The target was a DUF771 domain-containing protein from Enterococcus: MTQLIESKISIKIPSNLILIEKAKVLELENQSLIGQTWNAKDVTNRLGGKDIRDWKLVFYKHREEVDIKNGGFVKFPTRKGMPWKFHAKMTAHFIDNHWKEFMETKDRF

The starting binder was a nanobody, numbered sequentially along its chain: QLQLVESGGGLVQAGGSMRLSCAASRNLDFFLMGWHRQAPGKQRELVAKIDDDGSYYADSVKGRFTISRDNTKNTVYLQMNSLKVEDTAVYYCAALDLKTGETYWGQGTQVTVSS

Predicted complex (target, then binder):
């Protein structure tokens, strides 16, 4: 027979901290991309520092599907000096769905 | 169906300058354009390449060579400055079709740098 000794303690949560369910943290992290626009550096960072010369080839290969002109989520440069722009959430999903292609594609030209 | 014709090669003294041209038979949208070279007894190597968002150079030519293109003339250029004897090679214009992955090559132009 196990005897149980109970006591009451009060733990003050510092004002710079909160207690939050783990599932709620994951939901908020997923939503952190909503309304964000990514540039080329953001894509490089998402891909672990992969060179722009390599990862841009994947977007070019899929251009008909991903170009904003066709209802996609990527605004491609159309002249020298024009920046890349990406819908952050849709681009993150695209990278996840094409992860192997991104890892295997290298500009050997 | 892309044809590439190089021009501008020849003989030049070390330290000199030369500009190569590559005329394409059609619009260069959706192509990655570049210059490769092959010296006698060596493998063909990338010199420079260019697309809509930037350019890349081999370490051996950085600061001396400049790639550019004129889409209105369907032409790519390679400006070569401070030429060295080591730059002696046949220079090839190349195009990579970004949709298909096919590579097209010109016939090459000889560049000879004399000391």

All structures and binding outcomes described here were computed, not measured.

The first variant changed binder Leu32 to Lys, which would probably improve binding. In CDR1, the leucine had rested against target Phe109. The lysine kept that contact and added a salt bridge to target Asp107, which presumably outweighed its closeness to the like charge of target Lys56. This became the working design.

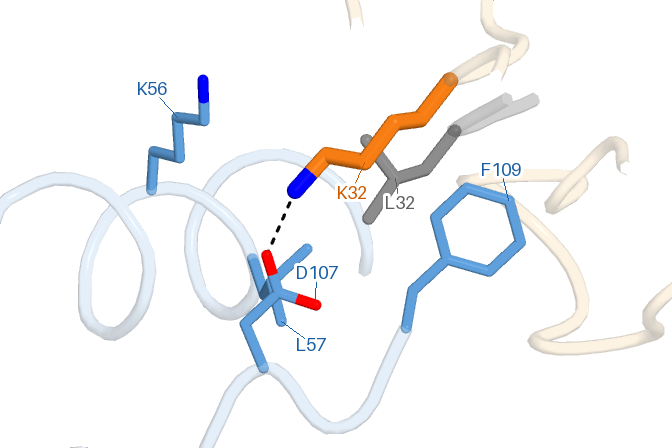
Binder Leu32 to Lys, with the old side chain gray, the new one orange, and target Lys56, Leu57, Asp107 and Phe109 blue. These views use one predicted model apiece and draw its polar contacts as dashes; only those that persist from model to model count as bonds in the text.

There was reason to expect that Asp53 to Phe, in the binder's CDR2, made binding far weaker. The aspartate had formed a salt bridge with target Lys56 and a hydrogen bond with Trp84, while lying against Pro77 and Trp84. With phenylalanine, the binder could not be placed reliably. Lost polar bonds, added bulk or both may have been responsible.

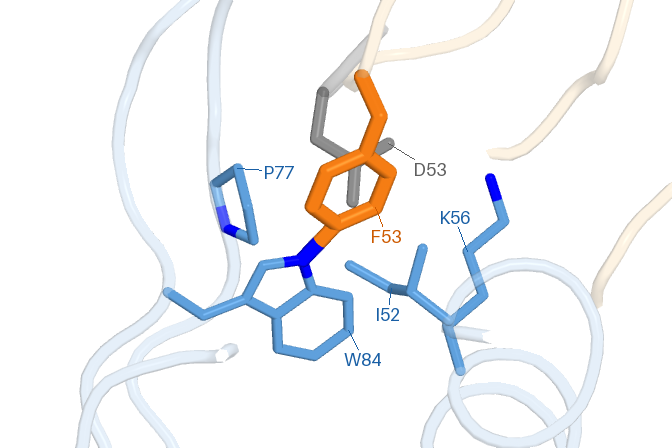
Binder Asp53 to Phe, with target Ile52, Lys56, Pro77 and Trp84.

The predicted outcome of binder Asp52 to Thr with Leu98 to Tyr was a gain in binding. In CDR2, Asp52 had touched target Thr78 and shared a backbone hydrogen bond with Lys80; threonine instead hydrogen-bonded to target Tyr60 and the Pro77 backbone. In CDR3, Tyr98 kept the leucine's contact with target Tyr60 and also reached Leu57, while binder Phe30 gained contact with target Glu64. Either the new hydrogen bonds or the broader aromatic surface could have helped, and both changes were carried forward.

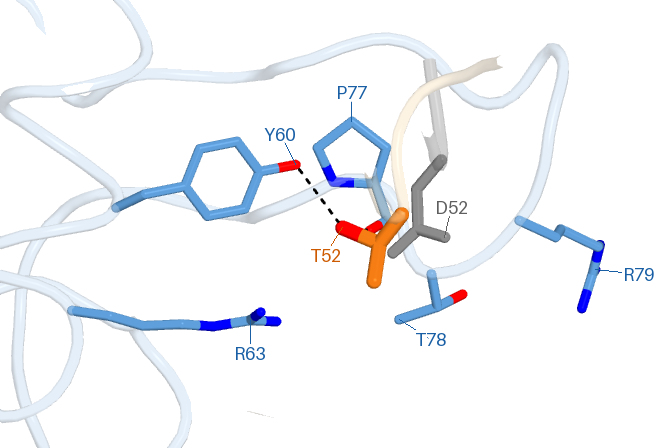
Binder Asp52 to Thr, with target Tyr60, Arg63, Pro77, Thr78 and Arg79.

Swapped into the working design, Asp53 to Arg and Thr103 to Val severely impaired modelled binding. Asp53 had paired with target Lys56 and hydrogen-bonded to Tyr60, and Thr103 in CDR3 had leaned on target Phe109. The variant gave no trustworthy complex. A long, positive side chain beside Lys56 was a plausible cause, although the valine's share could not be separated.

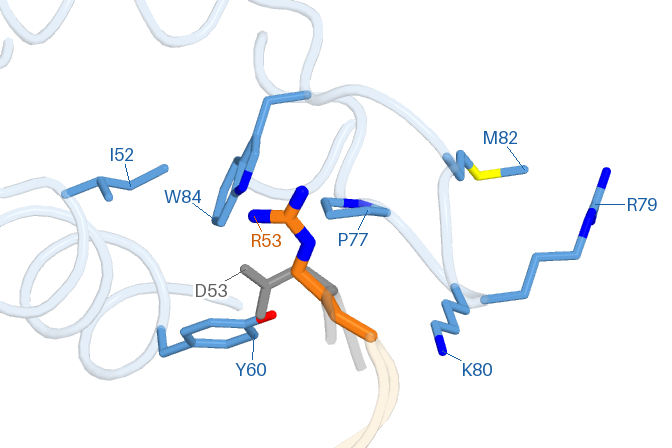
Binder Asp53 to Arg, with target residues including Tyr60, Pro77, Arg79, Lys80 and Trp84.

In brief, the prediction for binder Lys32 to Val with Leu96 to Trp was far worse. Both original residues had contacted target Phe109, and the lysine had also bridged to Asp107. No dependable binding arrangement emerged afterward. Valine could not keep the salt bridge, and tryptophan in CDR3 may have crowded Phe109, but neither was tested alone.

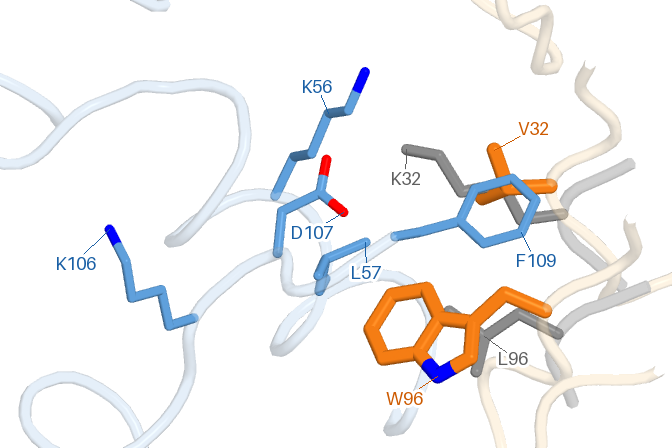
Binder Lys32 to Val and Leu96 to Trp, with target Lys56, Leu57, Lys106, Asp107 and Phe109.

Changing binder Lys32 to Leu and Asp53 to Ser would probably improve binding. The restored leucine still met target Phe109, giving up both the Asp107 salt bridge and the like-charge approach to Lys56. Ser53 replaced the salt bridge to target Lys56 with a hydrogen bond, bonded to Tyr60 through its own backbone, and nestled among Tyr60, Pro77 and Trp84. Binder Tyr56 gained a hydrogen bond to target Arg53, while binder Phe30 left target Glu64. A small hydroxyl side chain seemed to suit this site, though the gain belonged to the pair. Both entered the working design.

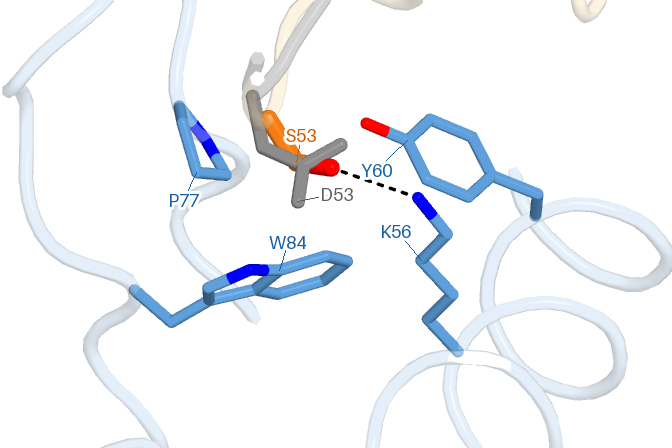
Binder Asp53 to Ser, with target Lys56, Tyr60, Pro77 and Trp84.

Binder Gly34 to Gln with Ser53 to Gly was expected to make binding much weaker. Gly34 in CDR1 had only grazed target Phe109, whereas Ser53 had bonded to target Lys56 and Tyr60. The variant's position on the target was uncertain. Glutamine may have lacked room, and glycine may have loosened CDR2 as well as removing the hydroxyl.

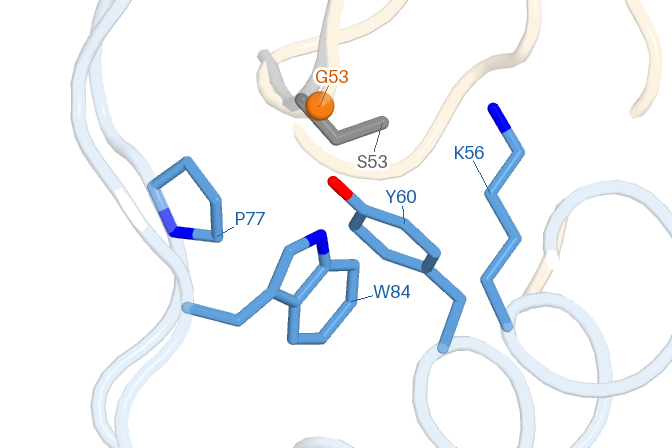
Binder Ser53 to Gly, overlaid on the earlier design's pose, with target Lys56, Tyr60, Pro77 and Trp84.

The computed outcome of reverting binder Thr52 to Asp was a large loss of binding. Threonine had hydrogen-bonded to target Tyr60 and the Pro77 backbone and rested on Thr78. Aspartate merely brushed these residues, Arg79 and Lys80, and binder Tyr56 lost its hydrogen bond to target Arg53. This single change showed that threonine mattered in the working design, perhaps because its hydroxyl can donate a hydrogen bond and a carboxylate cannot.

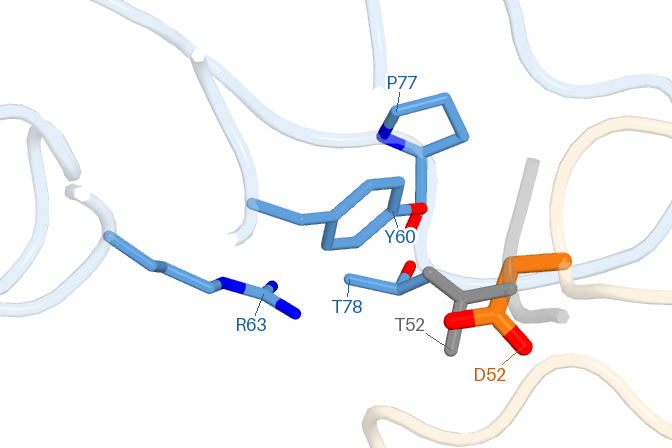
Binder Thr52 to Asp, with target Tyr60, Arg63, Pro77 and Thr78.

Introduced into the working design, Thr52 to His and Ala95 to Tyr greatly impaired predicted binding. Histidine lay against target Pro77 and Thr78, trading the threonine's hydrogen bonds for bonding to the Thr78 backbone. Position 95 in CDR3 hardly reached target Phe109 before or after. Binder Lys99 gained contact with target Glu64, but binder Asp51 left target Tyr60, and the hydrogen bond from binder Tyr56 to target Arg53 disappeared. Either ring might have shifted how the binder sat.

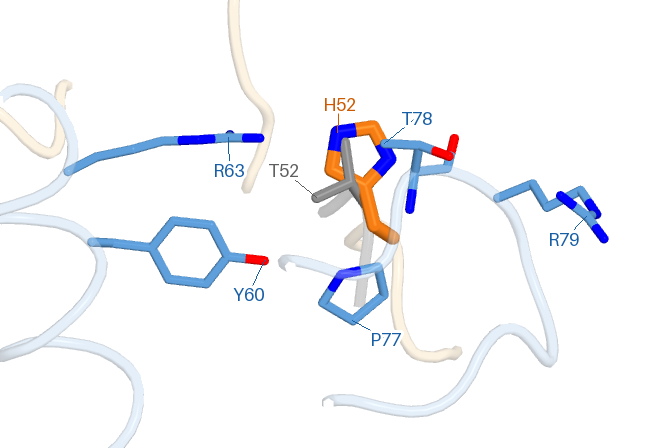
Binder Thr52 to His, with target Tyr60, Arg63, Pro77, Thr78 and Arg79.

In a word, the forecast for binder Phe30 to Tyr with Thr52 to Trp was worse. Either ring at position 30 in CDR1 contacted target Arg63. Tryptophan spread along the target loop from Pro77 to Lys80 without the threonine's hydrogen bonds, and binder Asp51 and Ser53 lost their packing against target Tyr60 and Pro77, respectively. Wider contact apparently did not make up for a precise polar fit.

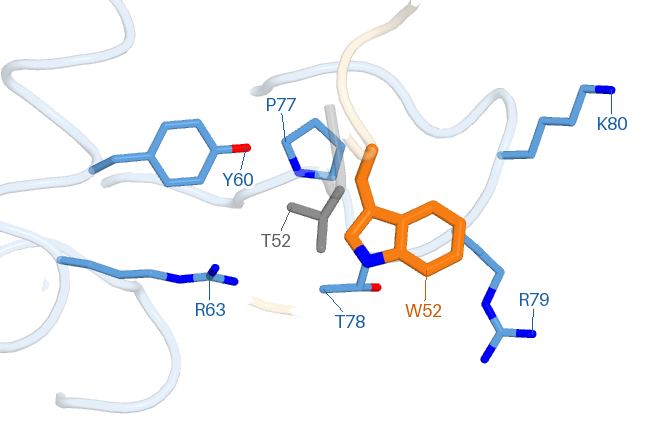
Binder Thr52 to Trp, with target Tyr60, Arg63 and Pro77 through Lys80.

If binder Ala94 were changed to Trp, binding would probably be badly compromised. This CDR3 alanine had set its methyl group against target Phe109, and with tryptophan no reliable complex was obtained. The likeliest reading was that the indole took up space the target's ring needed.

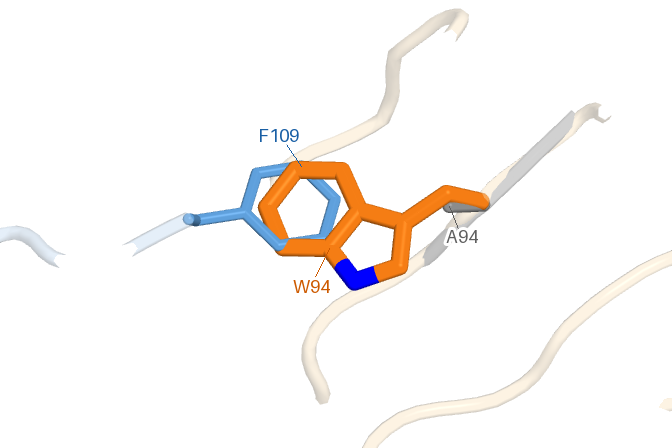
Binder Ala94 to Trp, overlaid on the earlier design's pose, with target Phe109.

There was reason to expect that binder Ala95 to Leu with Thr103 to Phe made binding far weaker. Position 95 stayed at the fringe of target Phe109, and Phe103 contacted that ring as threonine had. Binder Leu46 now touched it too, but binder Lys49 lost its hydrogen bond to the Phe109 backbone, as did binder Tyr56 to target Arg53. Extra hydrophobic bulk may have pushed these polar partners out of alignment.

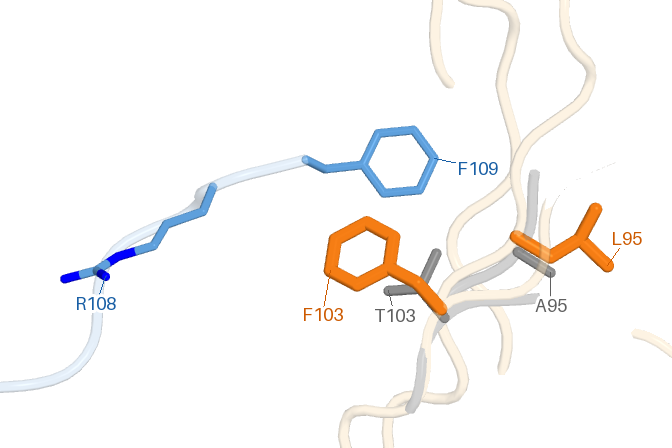
Binder Thr103 to Phe and Ala95 to Leu, with target Arg108 and Phe109.

The modelled outcome of binder Gly34 to Ala with Tyr98 to Val was a large loss of binding. Alanine made firmer contact with target Phe109, while binder Lys49 ceased packing there. Valine kept target Tyr60 but no longer reached Leu57. Binder Thr52 also left target Thr78, although it and binder Asp51 gained hydrogen bonds to target Tyr60, and binder Phe30 met target Glu64. Reduced cover of the target helix or crowding at Phe109 could have outweighed those additions.

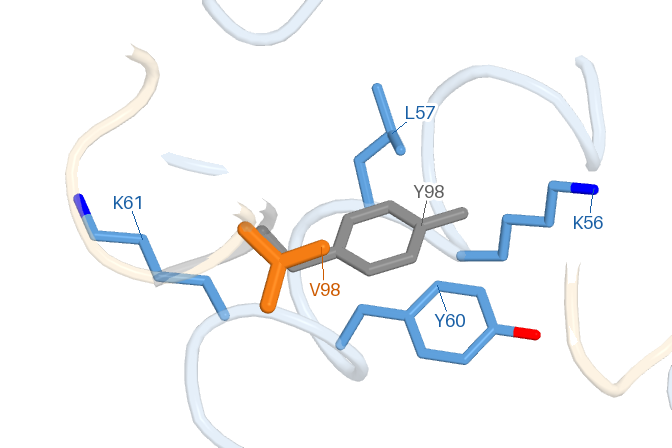
Binder Tyr98 to Val, with target Lys56, Leu57, Tyr60 and Lys61.

Swapped into the working design, Asp97 to Glu and Glu102 to Lys boosted predicted binding. Neither CDR3 position had a persistent contact with the target before or after, so the contacts did not explain the gain. Both changes were kept.

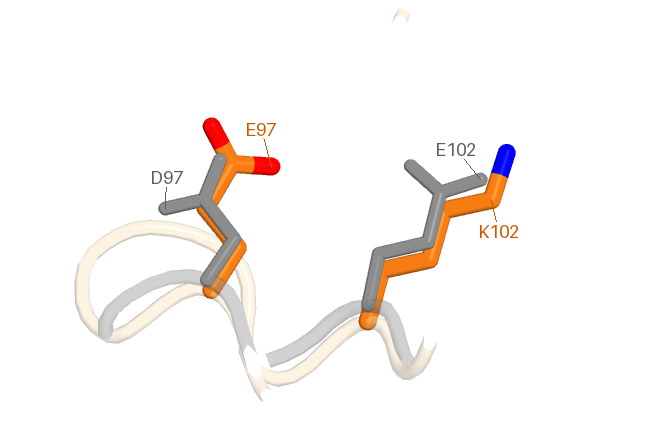
Binder Asp97 to Glu and Glu102 to Lys, with no target residue near enough to draw.

Summed up, binder Ser53 to Asp with Tyr98 to Leu was predicted to be far worse. Aspartate recovered the salt bridge to target Lys56 and hydrogen-bonded to Trp84, but lacked the serine's contacts with Tyr60 and its packing against Trp84. Leucine held target Tyr60 but not Leu57. Binder Tyr56 switched its hydrogen bond from target Arg53 to Lys56, and binder Phe30 picked up target Arg63. The result supported keeping serine and tyrosine, without showing which mattered more.

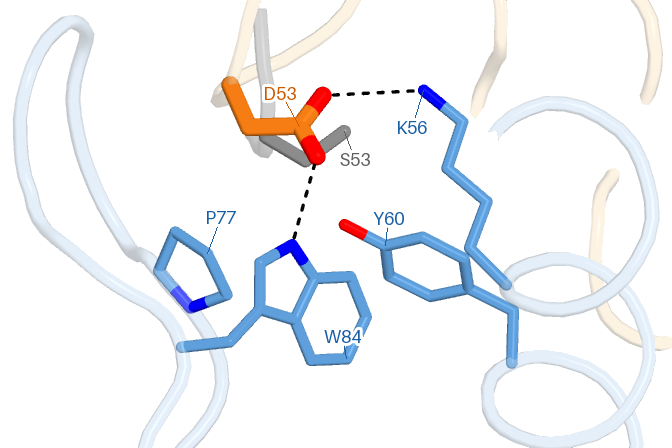
Binder Ser53 to Asp, with target Lys56, Tyr60, Pro77 and Trp84.

If binder Asp51 were changed to Leu, binding would probably be severely compromised. This CDR2 aspartate had formed a salt bridge with target Lys56 and lain against Tyr60. The leucine variant found no convincing placement, plausibly because it put a nonpolar group where the lysine needed a countercharge.

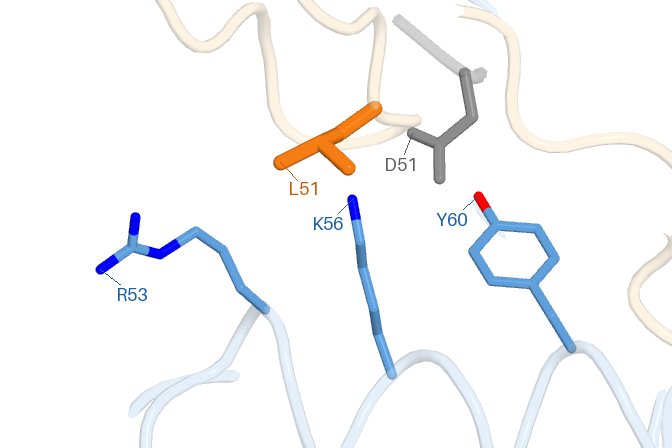
Binder Asp51 to Leu, overlaid on the earlier design's pose, with target Arg53, Lys56 and Tyr60.

The best design carried Asp52 to Thr, Asp53 to Ser, Asp97 to Glu, Leu98 to Tyr and Glu102 to Lys. It had a confidently modelled interface and was predicted to bind far better than the start. Its sequence was: QLQLVESGGGLVQAGGSMRLSCAASRNLDFFLMGWHRQAPGKQRELVAKIDTSGSYYADSVKGRFTISRDNTKNTVYLQMNSLKVEDTAVYYCAALEYKTGKTYWGQGTQVTVSS

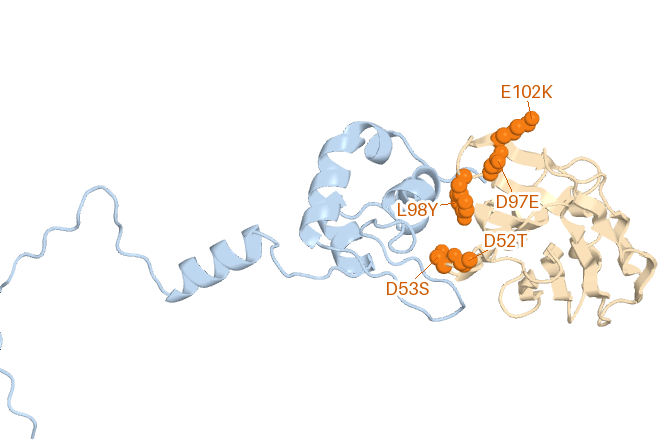
The final complex, with the target pale blue, the binder pale orange and side chains that differ from the start as orange spheres.

Overall, the predictions favored a binder that surrounded target Phe109 without crowding it, using Leu32, Lys49, Ala94, Leu96 and Thr103, with Lys49 also pairing with target Asp107. Lysine was accommodated at binder position 32 as well. In CDR2 they favored compact polar side chains: an acid at 51 for target Lys56, threonine at 52 for target Tyr60 and the Pro77 backbone, and serine at 53 among target Lys56, Tyr60, Pro77 and Trp84. Along the target's helical surface, binder Tyr56 met Arg53, binder Tyr98 covered Leu57 and Tyr60, and binder Lys99 formed a salt bridge with Glu64.

The clearest things to avoid, each tested alone, were leucine at binder position 51, aspartate at 52, phenylalanine at 53 and tryptophan at 94. Paired changes also cautioned against large rings at 52, arginine or glycine at 53, added bulk at 34, 95, 96 or 103, and smaller aliphatic residues at 98. Extra contact was generally not favored when it displaced existing hydrogen bonds.